Researcher: The target is a DUF618-domain-containing protein from Rhizophagus irregularis.

Target sequence: MSAYSEDVLISKLNKLVDTQESISLLSQWFMYHRRHVATSVDIWNRELRKASSARKVSFIYLCNDVCQNSRRKGPEFIREFRKVLPDAVEHAYRHATADVQNKIRRVVNIWEEREVFDRDFLNELRKRFAGTNSPQLGSSNAKRAIDKQIKTSIPTTPPPGRSDIVRIYTSNEKKNM

Starting minibinder: NPDIPTDLENADEPYVWIVKEGIKDVELLKQYKKAFREKLLKIKDEEKRKESLAFLEFVMDNLIEKAKQ

Predicted starting complex, target first:
């Protein structure tokens, strides 16, 4: 346990950036220390609130990568993230630009399509998006194009951060994604 | 920088490079795992060495498993 500490995790979260390698590496570290899931999710939640508005989406991408990759080994991360996600996602959404809000909605859609969380829970998250001033994407064609890209992904690798989502959808699905 | 606990996560780490490059050659990944292990065996602090080796095994085995798909 000398390798795991709250200070180490806070430091790693402070360095998190929106790249596949950054998100994937910290996601692996979360899963390697899965015995600390409750503490890790609690610190993730607290540090998300301290992070700048531009960085909050990286926390959502990290959560997504952990939830999708860890479920093969057990439900503990999904269960712990479920406890904090309604408030955390609402907070990140409320503090986001329209572009970031669209990315957060896209992550929730992925969770539905891949059955990471149950439909009723995801509908509760979507209700948190409703209300005042929820900027929309331009045309519905852009929204449908994003949804189609997500649907054609092979779920052997979780969609990690924003750049990883784009990479997955721009690569040939026949590459055995 | 003073809060960073391991070389694998705080420098331009070789397996960060592997993830970025998308390396899927199973035999090459096994060679990288072996090479990284030899470097980690030189860590003097026994507990830090054990954790670094266990983390390497975890990450590289996941990458190798993914590459077999």
């Amino acid at each position: 346990m000398s390798a795991y500490s709250e200070d180490v995790l806070i430091s790693k979260l402070n360095k998190l950036v929106d790249t596949q390698e950054s998100i994937s590496l910290l996601s692996q570290w979360f899963m390697y220390h899965r015995r600390h899931v409750a503490t890790s999710v609690d610190i993730w939640n607290r540090e998300l609130r301290k992070a700048s508005s531009a960085r909050k989406v990286s926390f959502i991408y990290l959560c997504n990568d952990v939830c999708q990759n860890s479920r093969r080994k057990g439900p503990e991360f999904i269960r712990e993230f479920r406890k904090v996600l309604p408030d955390a996602v609402e907070h990140a959404y409320r503090h986001a630009t329209a572009d970031v809000q669209n990315k957060i909605r896209r992550v929730v859609n992925i969770w539905e399509e891949r059955e990471v969380f149950d439909r009723d829970f995801l509908n509760e998250l979507r209700k948190r998006f409703a209300g005042t001033n929820s900027p929309q994407l331009g045309s519905s064609n852009a929204k449908r194009a994003i949804d189609k890209q997500i649907k054609t992904s092979i779920p052997t690798t979780p969609p990690p951060g924003r750049s990883d989502i784009v990479r997955i959808y721009t690569s040939n699905e026949k590459k055995n994604m | 920088n003073p809060d960073i606990p391991t070389d694998l996560e705080n420098a331009d780490e070789p397996y960060v490079w592997i993830v970025k490059e998308g390396i899927k050659d199973v035999e090459l990944l096994k060679q990288y795992k072996k090479a990284f292990r030899e470097k980690l065996l030189k860590i003097k602090d026994e507990e830090k060495r054990k954790e670094s080796l266990a983390f390497l095994e975890f990450v590289m085995d996941n990458l190798i498993e993914k590459a077999k798909q």

Modeller: All structures and binding effects here are inferred by computation, not observed in experiments.

Researcher: What does the swap P2S do, near the binder's N-terminus?

Modeller: It is predicted to be harmless. The binder's pose shifts, but neither proline nor serine keeps steady contact with the target from this loop. The parent sequence, meaning the best design so far, stays as it is.

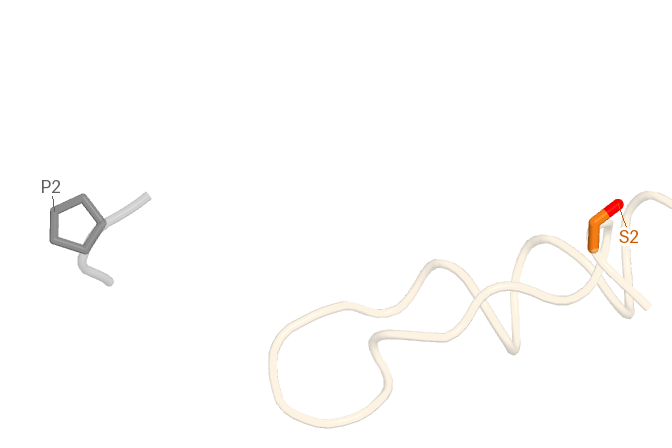
P2S, with no target residue near enough to draw; in close-ups the old side chain is gray, the new one orange and target residues blue. The close-ups each come from a single predicted structure, whose polar contacts are dashed; a bond that most other predictions lack is treated as absent in the text.

Researcher: And V19S, in the binder's first helix?

Modeller: Predicted affinity falls. Val19 rests against the target's Gln20 and Glu21, whereas the serine variant cannot be placed reliably. Even polar side chains have hydrocarbon stems, and valine probably covers these better than a small hydroxyl group can. Val19 stays.

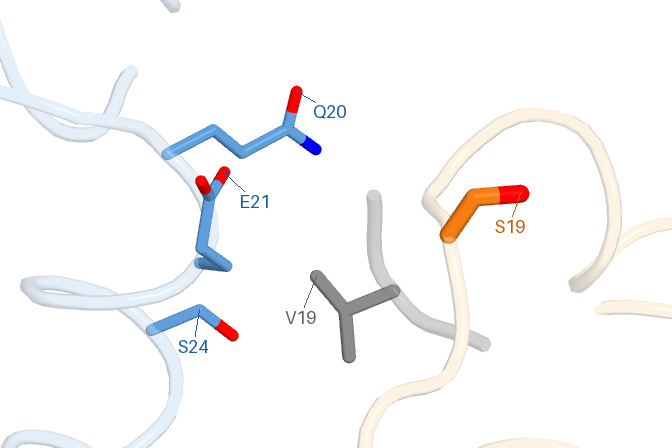
V19S beside the target's Gln20, Glu21 and Ser24.

Researcher: What about I4T with F58I?

Modeller: The pair is expected to reduce affinity sharply and is dropped. Binder loop residue Ile4 has no lasting target contact, while Phe58, in the third helix, lies against the target's Gln28, Met31 and Tyr32. The variant's pose is uncertain. Losing that broad ring is the likelier cause, though this step cannot separate the swaps.

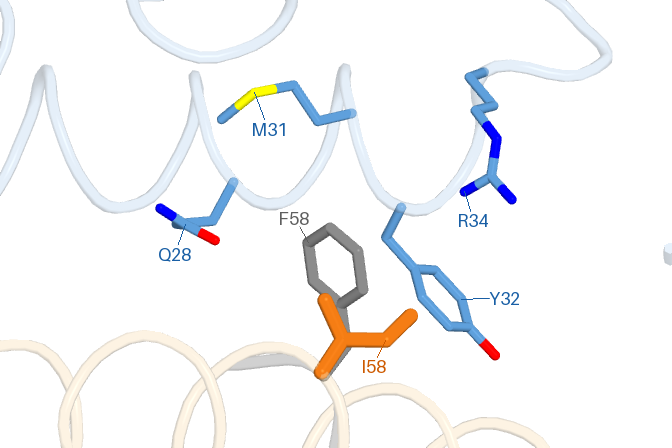
F58I with the target's Gln28, Met31, Tyr32 and Arg34.

Researcher: How do E51S and N62T fare, both in the third helix?

Modeller: The predicted effect is strongly negative. In the parent sequence, Glu51 touches the target's Ala3 and Tyr32 and hydrogen bonds to that tyrosine, while Asn62 hydrogen bonds to the target's Gln28. Serine and threonine may be too short to reach these partners, but no dependable pose shows this. Neither is kept.

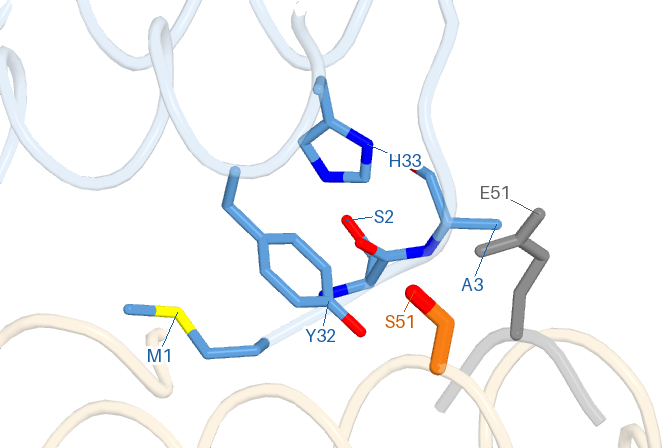
E51S near the target's Ala3, Tyr32 and His33.

Researcher: Suppose V19S is paired with N62L.

Modeller: Predicted affinity falls steeply, and the binding arrangement is unresolved. The loss exceeds that for V19S alone, suggesting that N62L adds harm. Leucine is close to asparagine in size, but its side chain cannot hydrogen bond to the target's Gln28. The parent sequence stands.

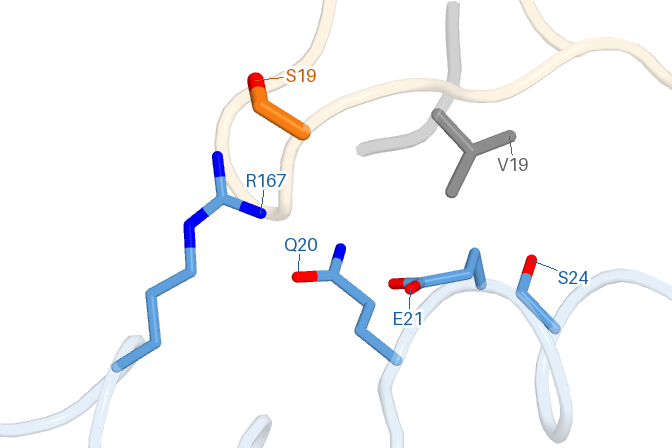
V19S with the target's Gln20, Glu21, Ser24 and Arg167.

Researcher: What happens with F55V and F58I?

Modeller: They are predicted to weaken binding greatly and are discarded. The binder's Phe55 meets the target's Leu25, Trp29 and Tyr32, and Phe58 covers the adjoining surface one helical turn along. Smaller, branched side chains probably leave this largely hydrophobic patch underfilled. The variant has no trustworthy pose, and each swap's share is unknown.

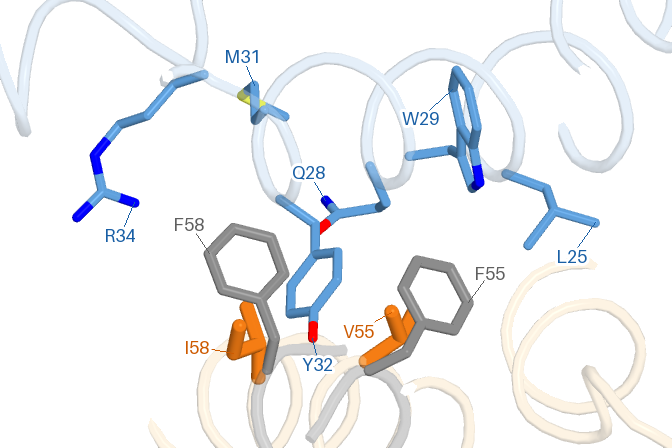
F55V and F58I facing the target's Leu25, Gln28, Trp29, Met31 and Tyr32.

Researcher: And K20R with Q69K?

Modeller: This step is predicted to be very harmful, so both are left out. The binder's Lys20, in the first helix, leans on the target's Glu21, while its C-terminal Gln69 makes no steady contact. Arginine preserves the positive charge, yet the variant's placement becomes doubtful. The contacts do not explain so large a loss.

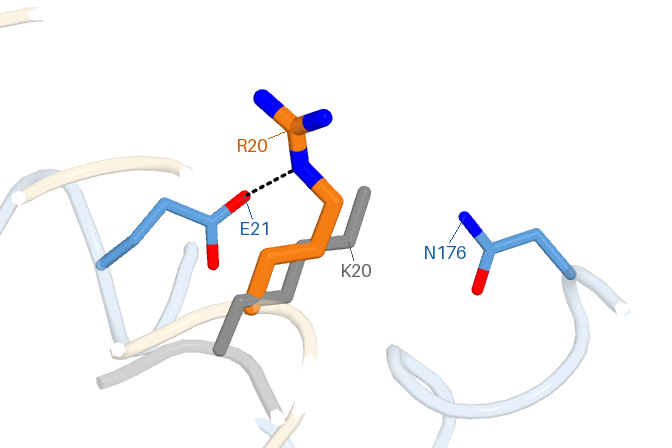
K20R near the target's Glu21 and Asn176.

Researcher: What does D12E do in the first helix?

Modeller: It is expected to enhance affinity greatly. The binder's Asp12 has no stable partner, but Glu12 forms a salt bridge with the target's Lys12 and lies against its Leu25. The extra methylene plausibly gives the same charge enough reach.

The pose also shifts. The binder's Tyr15 gains a hydrogen bond to the target's Ser24 and packing against Ser24 and Gln28, while the binder's Glu51 stops packing against the target's Tyr32 but keeps its hydrogen bond. This variant becomes the parent sequence.

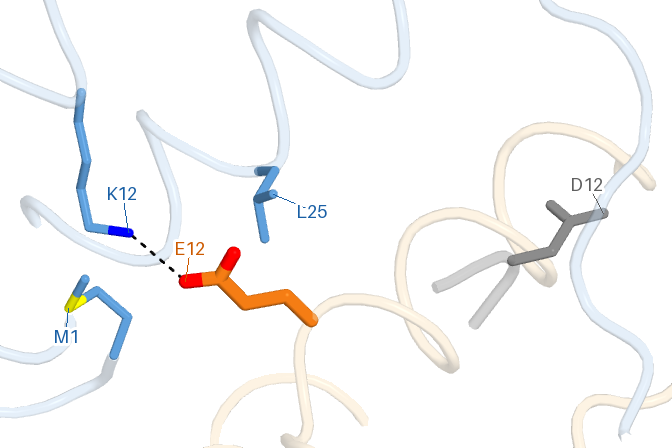
D12E with the target's Met1, Lys12 and Leu25.

Researcher: From there, what about E12W and E51K?

Modeller: Predicted affinity falls a long way, with no clear pose. Tryptophan cannot form the salt bridge to the target's Lys12, and lysine reverses the charge of the binder residue bonded to the target's Tyr32. Either could be responsible, and both glutamates stay.

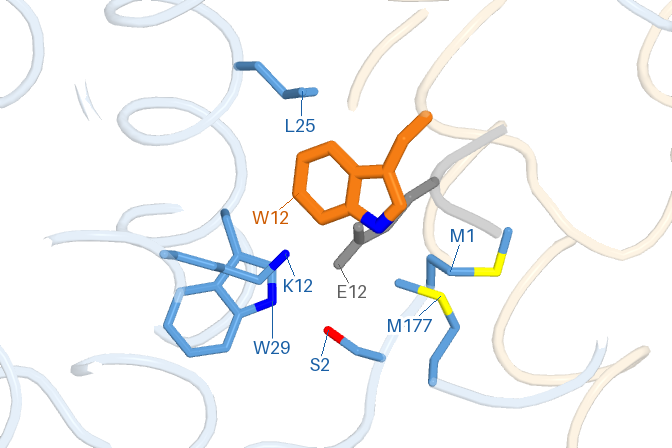
E12W among the target's Met1, Lys12, Leu25 and Trp29.

Researcher: How about D7S with A54L?

Modeller: Predicted affinity is essentially unchanged. Binder loop position 7 has no steady contact either way, and Leu54, in the third helix, sits against the target's Tyr32 as alanine does, so there seems to be room here. The pose shifts, bringing the binder's Glu47 against the target's Met1 and its Glu51 against Ala3, without net benefit. Neither swap is carried forward.

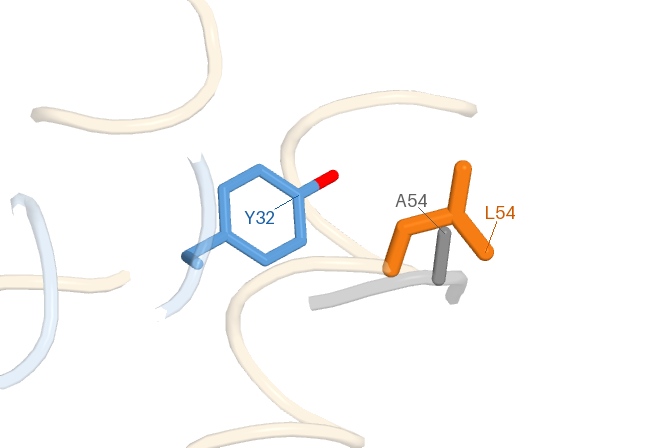
A54L beside the target's Tyr32.

Researcher: What does E51F do alone?

Modeller: It is predicted to weaken binding severely. Phenylalanine removes both the charge and the group that hydrogen bonds to the target's Tyr32, and no convincing pose suggests that its ring compensates. Together with the serine and lysine variants, this hints that the site suits a long, acidic side chain. Glu51 remains.

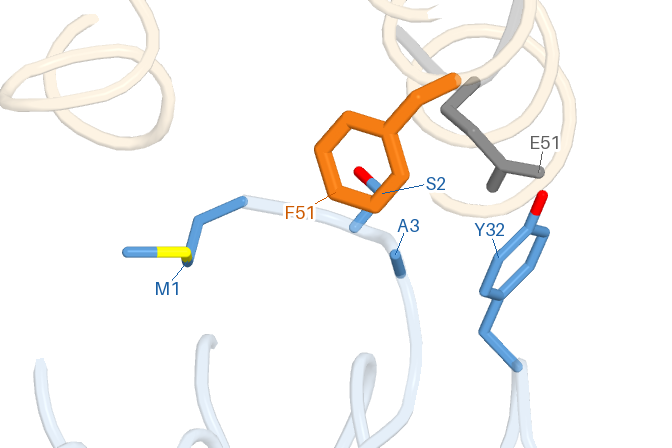
E51F near the target's Met1, Ser2, Ala3 and Tyr32.

Researcher: And V19D?

Modeller: The predicted effect is heavily negative, and the pose is unreliable. Like serine, aspartate gives up valine's nonpolar surface against the target's Gln20 and Glu21. It also puts a negative charge near Glu21, which may add repulsion. Valine is retained.

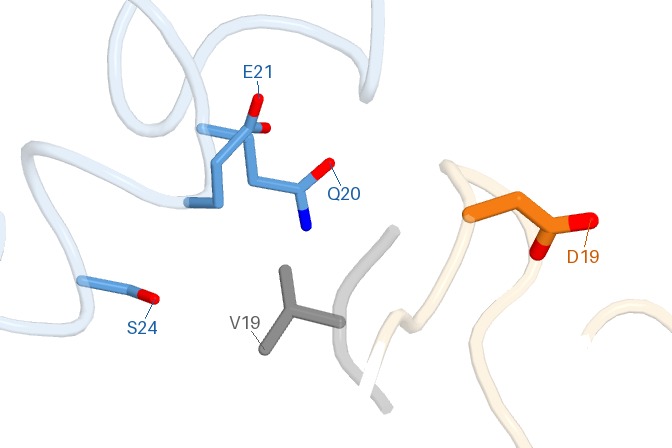
V19D next to the target's Gln20, Glu21 and Ser24.

Researcher: What follows from F55T?

Modeller: It is expected to reduce affinity drastically. In the current parent sequence, Phe55 touches the target's Ser2, Leu25, Gln28, Trp29 and Tyr32. Small, polar threonine probably cannot span that surface, and the variant finds no well-defined position. This single swap isolates the importance of Phe55, which stays.

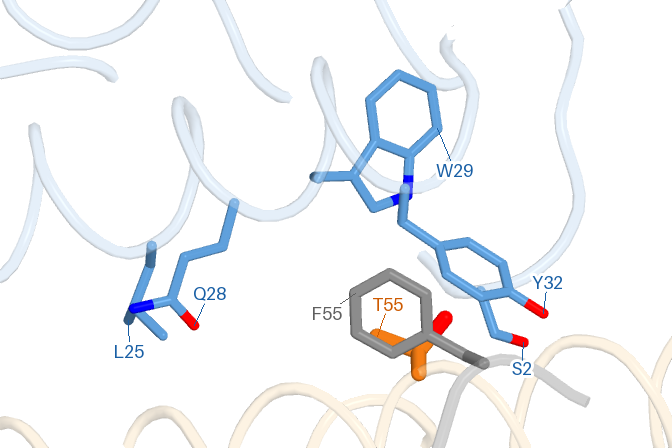
F55T facing the target's Ser2, Leu25, Gln28, Trp29 and Tyr32.

Researcher: What about N10D with S52N?

Modeller: Together they are predicted to be helpful. Binder loop position 10 only grazes the target's Met1, before and after. In the third helix, Ser52 has no steady contact, whereas Asn52, in a shifted pose, rests on Met1 and hydrogen bonds to its backbone. The longer amide is a plausible source of the gain, but neither swap appears alone. Both join the parent sequence.

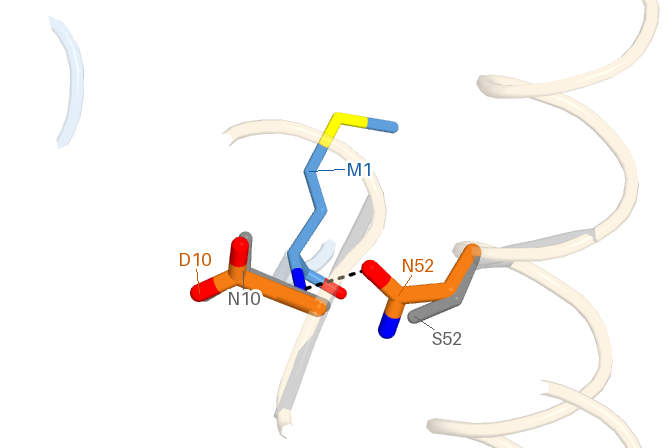
S52N and N10D with the target's Met1.

Researcher: And A54S?

Modeller: The predicted effect is neutral. Ser54 keeps alanine's contact with the target's Tyr32 and adds a hydrogen bond to it. As the pose shifts, however, the binder's Glu51 loses its own bond to Tyr32, and its Asn52 lets go of the target's Met1. Gains and losses may cancel, which suggests those bonds are replaceable. Ala54 stays.

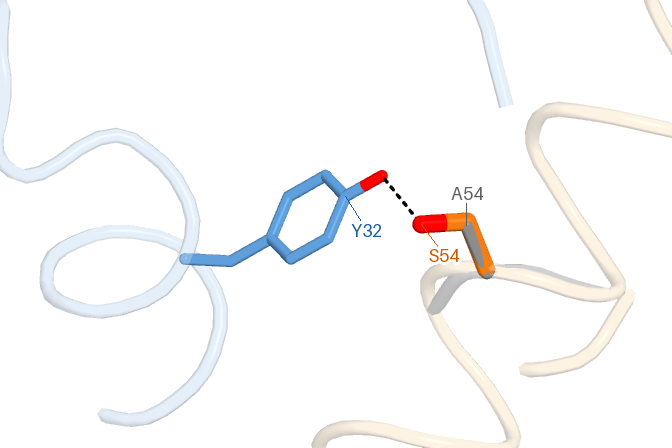
A54S against the target's Tyr32.

Researcher: How do Y15R and K66I fare?

Modeller: Predicted affinity falls markedly, and they are not adopted. The binder's Tyr15 hydrogen bonds to the target's Ser24 and lies across Ser24, Leu25 and Gln28. Its Lys66, in the third helix, touches Ile154 in a target loop. Flexible, charged arginine seems a poor substitute for the ring, but with the pose uncertain and both swaps made together, the cause remains open.

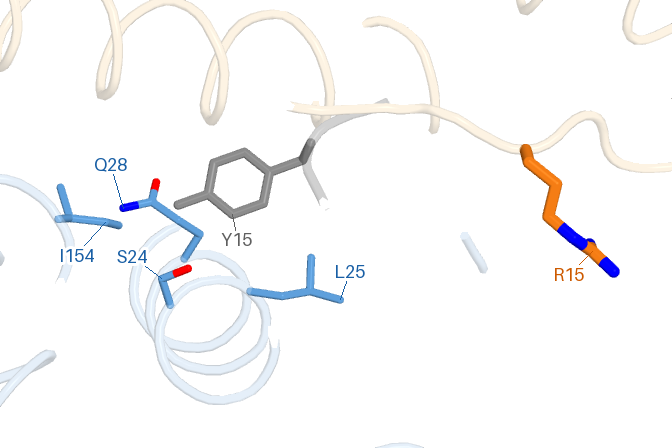
Y15R with the target's Ser24, Leu25, Gln28 and Ile154.

Researcher: Which design comes out best overall?

Modeller: The one carrying D12E, N10D and S52N. Its interface is modelled with confidence, and its predicted affinity is far above that of the start.

Final sequence: NPDIPTDLEDAEEPYVWIVKEGIKDVELLKQYKKAFREKLLKIKDEEKRKENLAFLEFVMDNLIEKAKQ

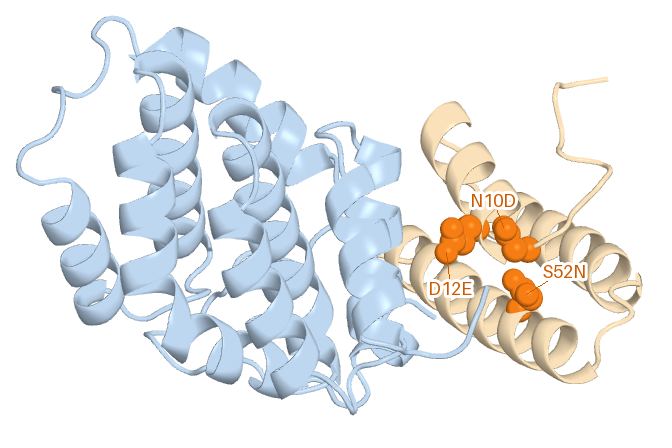
The whole final complex, with the target pale blue, the binder pale orange and side chains that differ from the start as orange spheres.

Researcher: So what does this target want from a binder?

Modeller: The predictions favor two binder helices covering the target's helical surface from Gln20 to Tyr32. Aromatic rings form the center: Phe55 against the target's Leu25, Trp29 and Tyr32, Phe58 against Gln28, Met31 and Tyr32, and Tyr15 beside Ser24. The evidence is firmest for Phe55, since the other two change only in pairs. Binder position 19 favors nonpolar valine against the target's Gln20 and Glu21.

Around these, the predictions favor polar side chains with enough reach: glutamate at 12 for the target's Lys12, glutamate at 51 for Tyr32, and, less certainly, asparagine at 62 for Gln28 and at 52 for the Met1 backbone. Binder position 54 tolerates alanine, serine or leucine, and loop positions 2 and 7 accept serine.

The predictions argue against shrinking the aromatic rings, putting serine or aspartate at 19, shortening Glu12, or replacing Glu51 with phenylalanine. Extra contacts are not enough in themselves, because a shift in pose can trade away existing ones.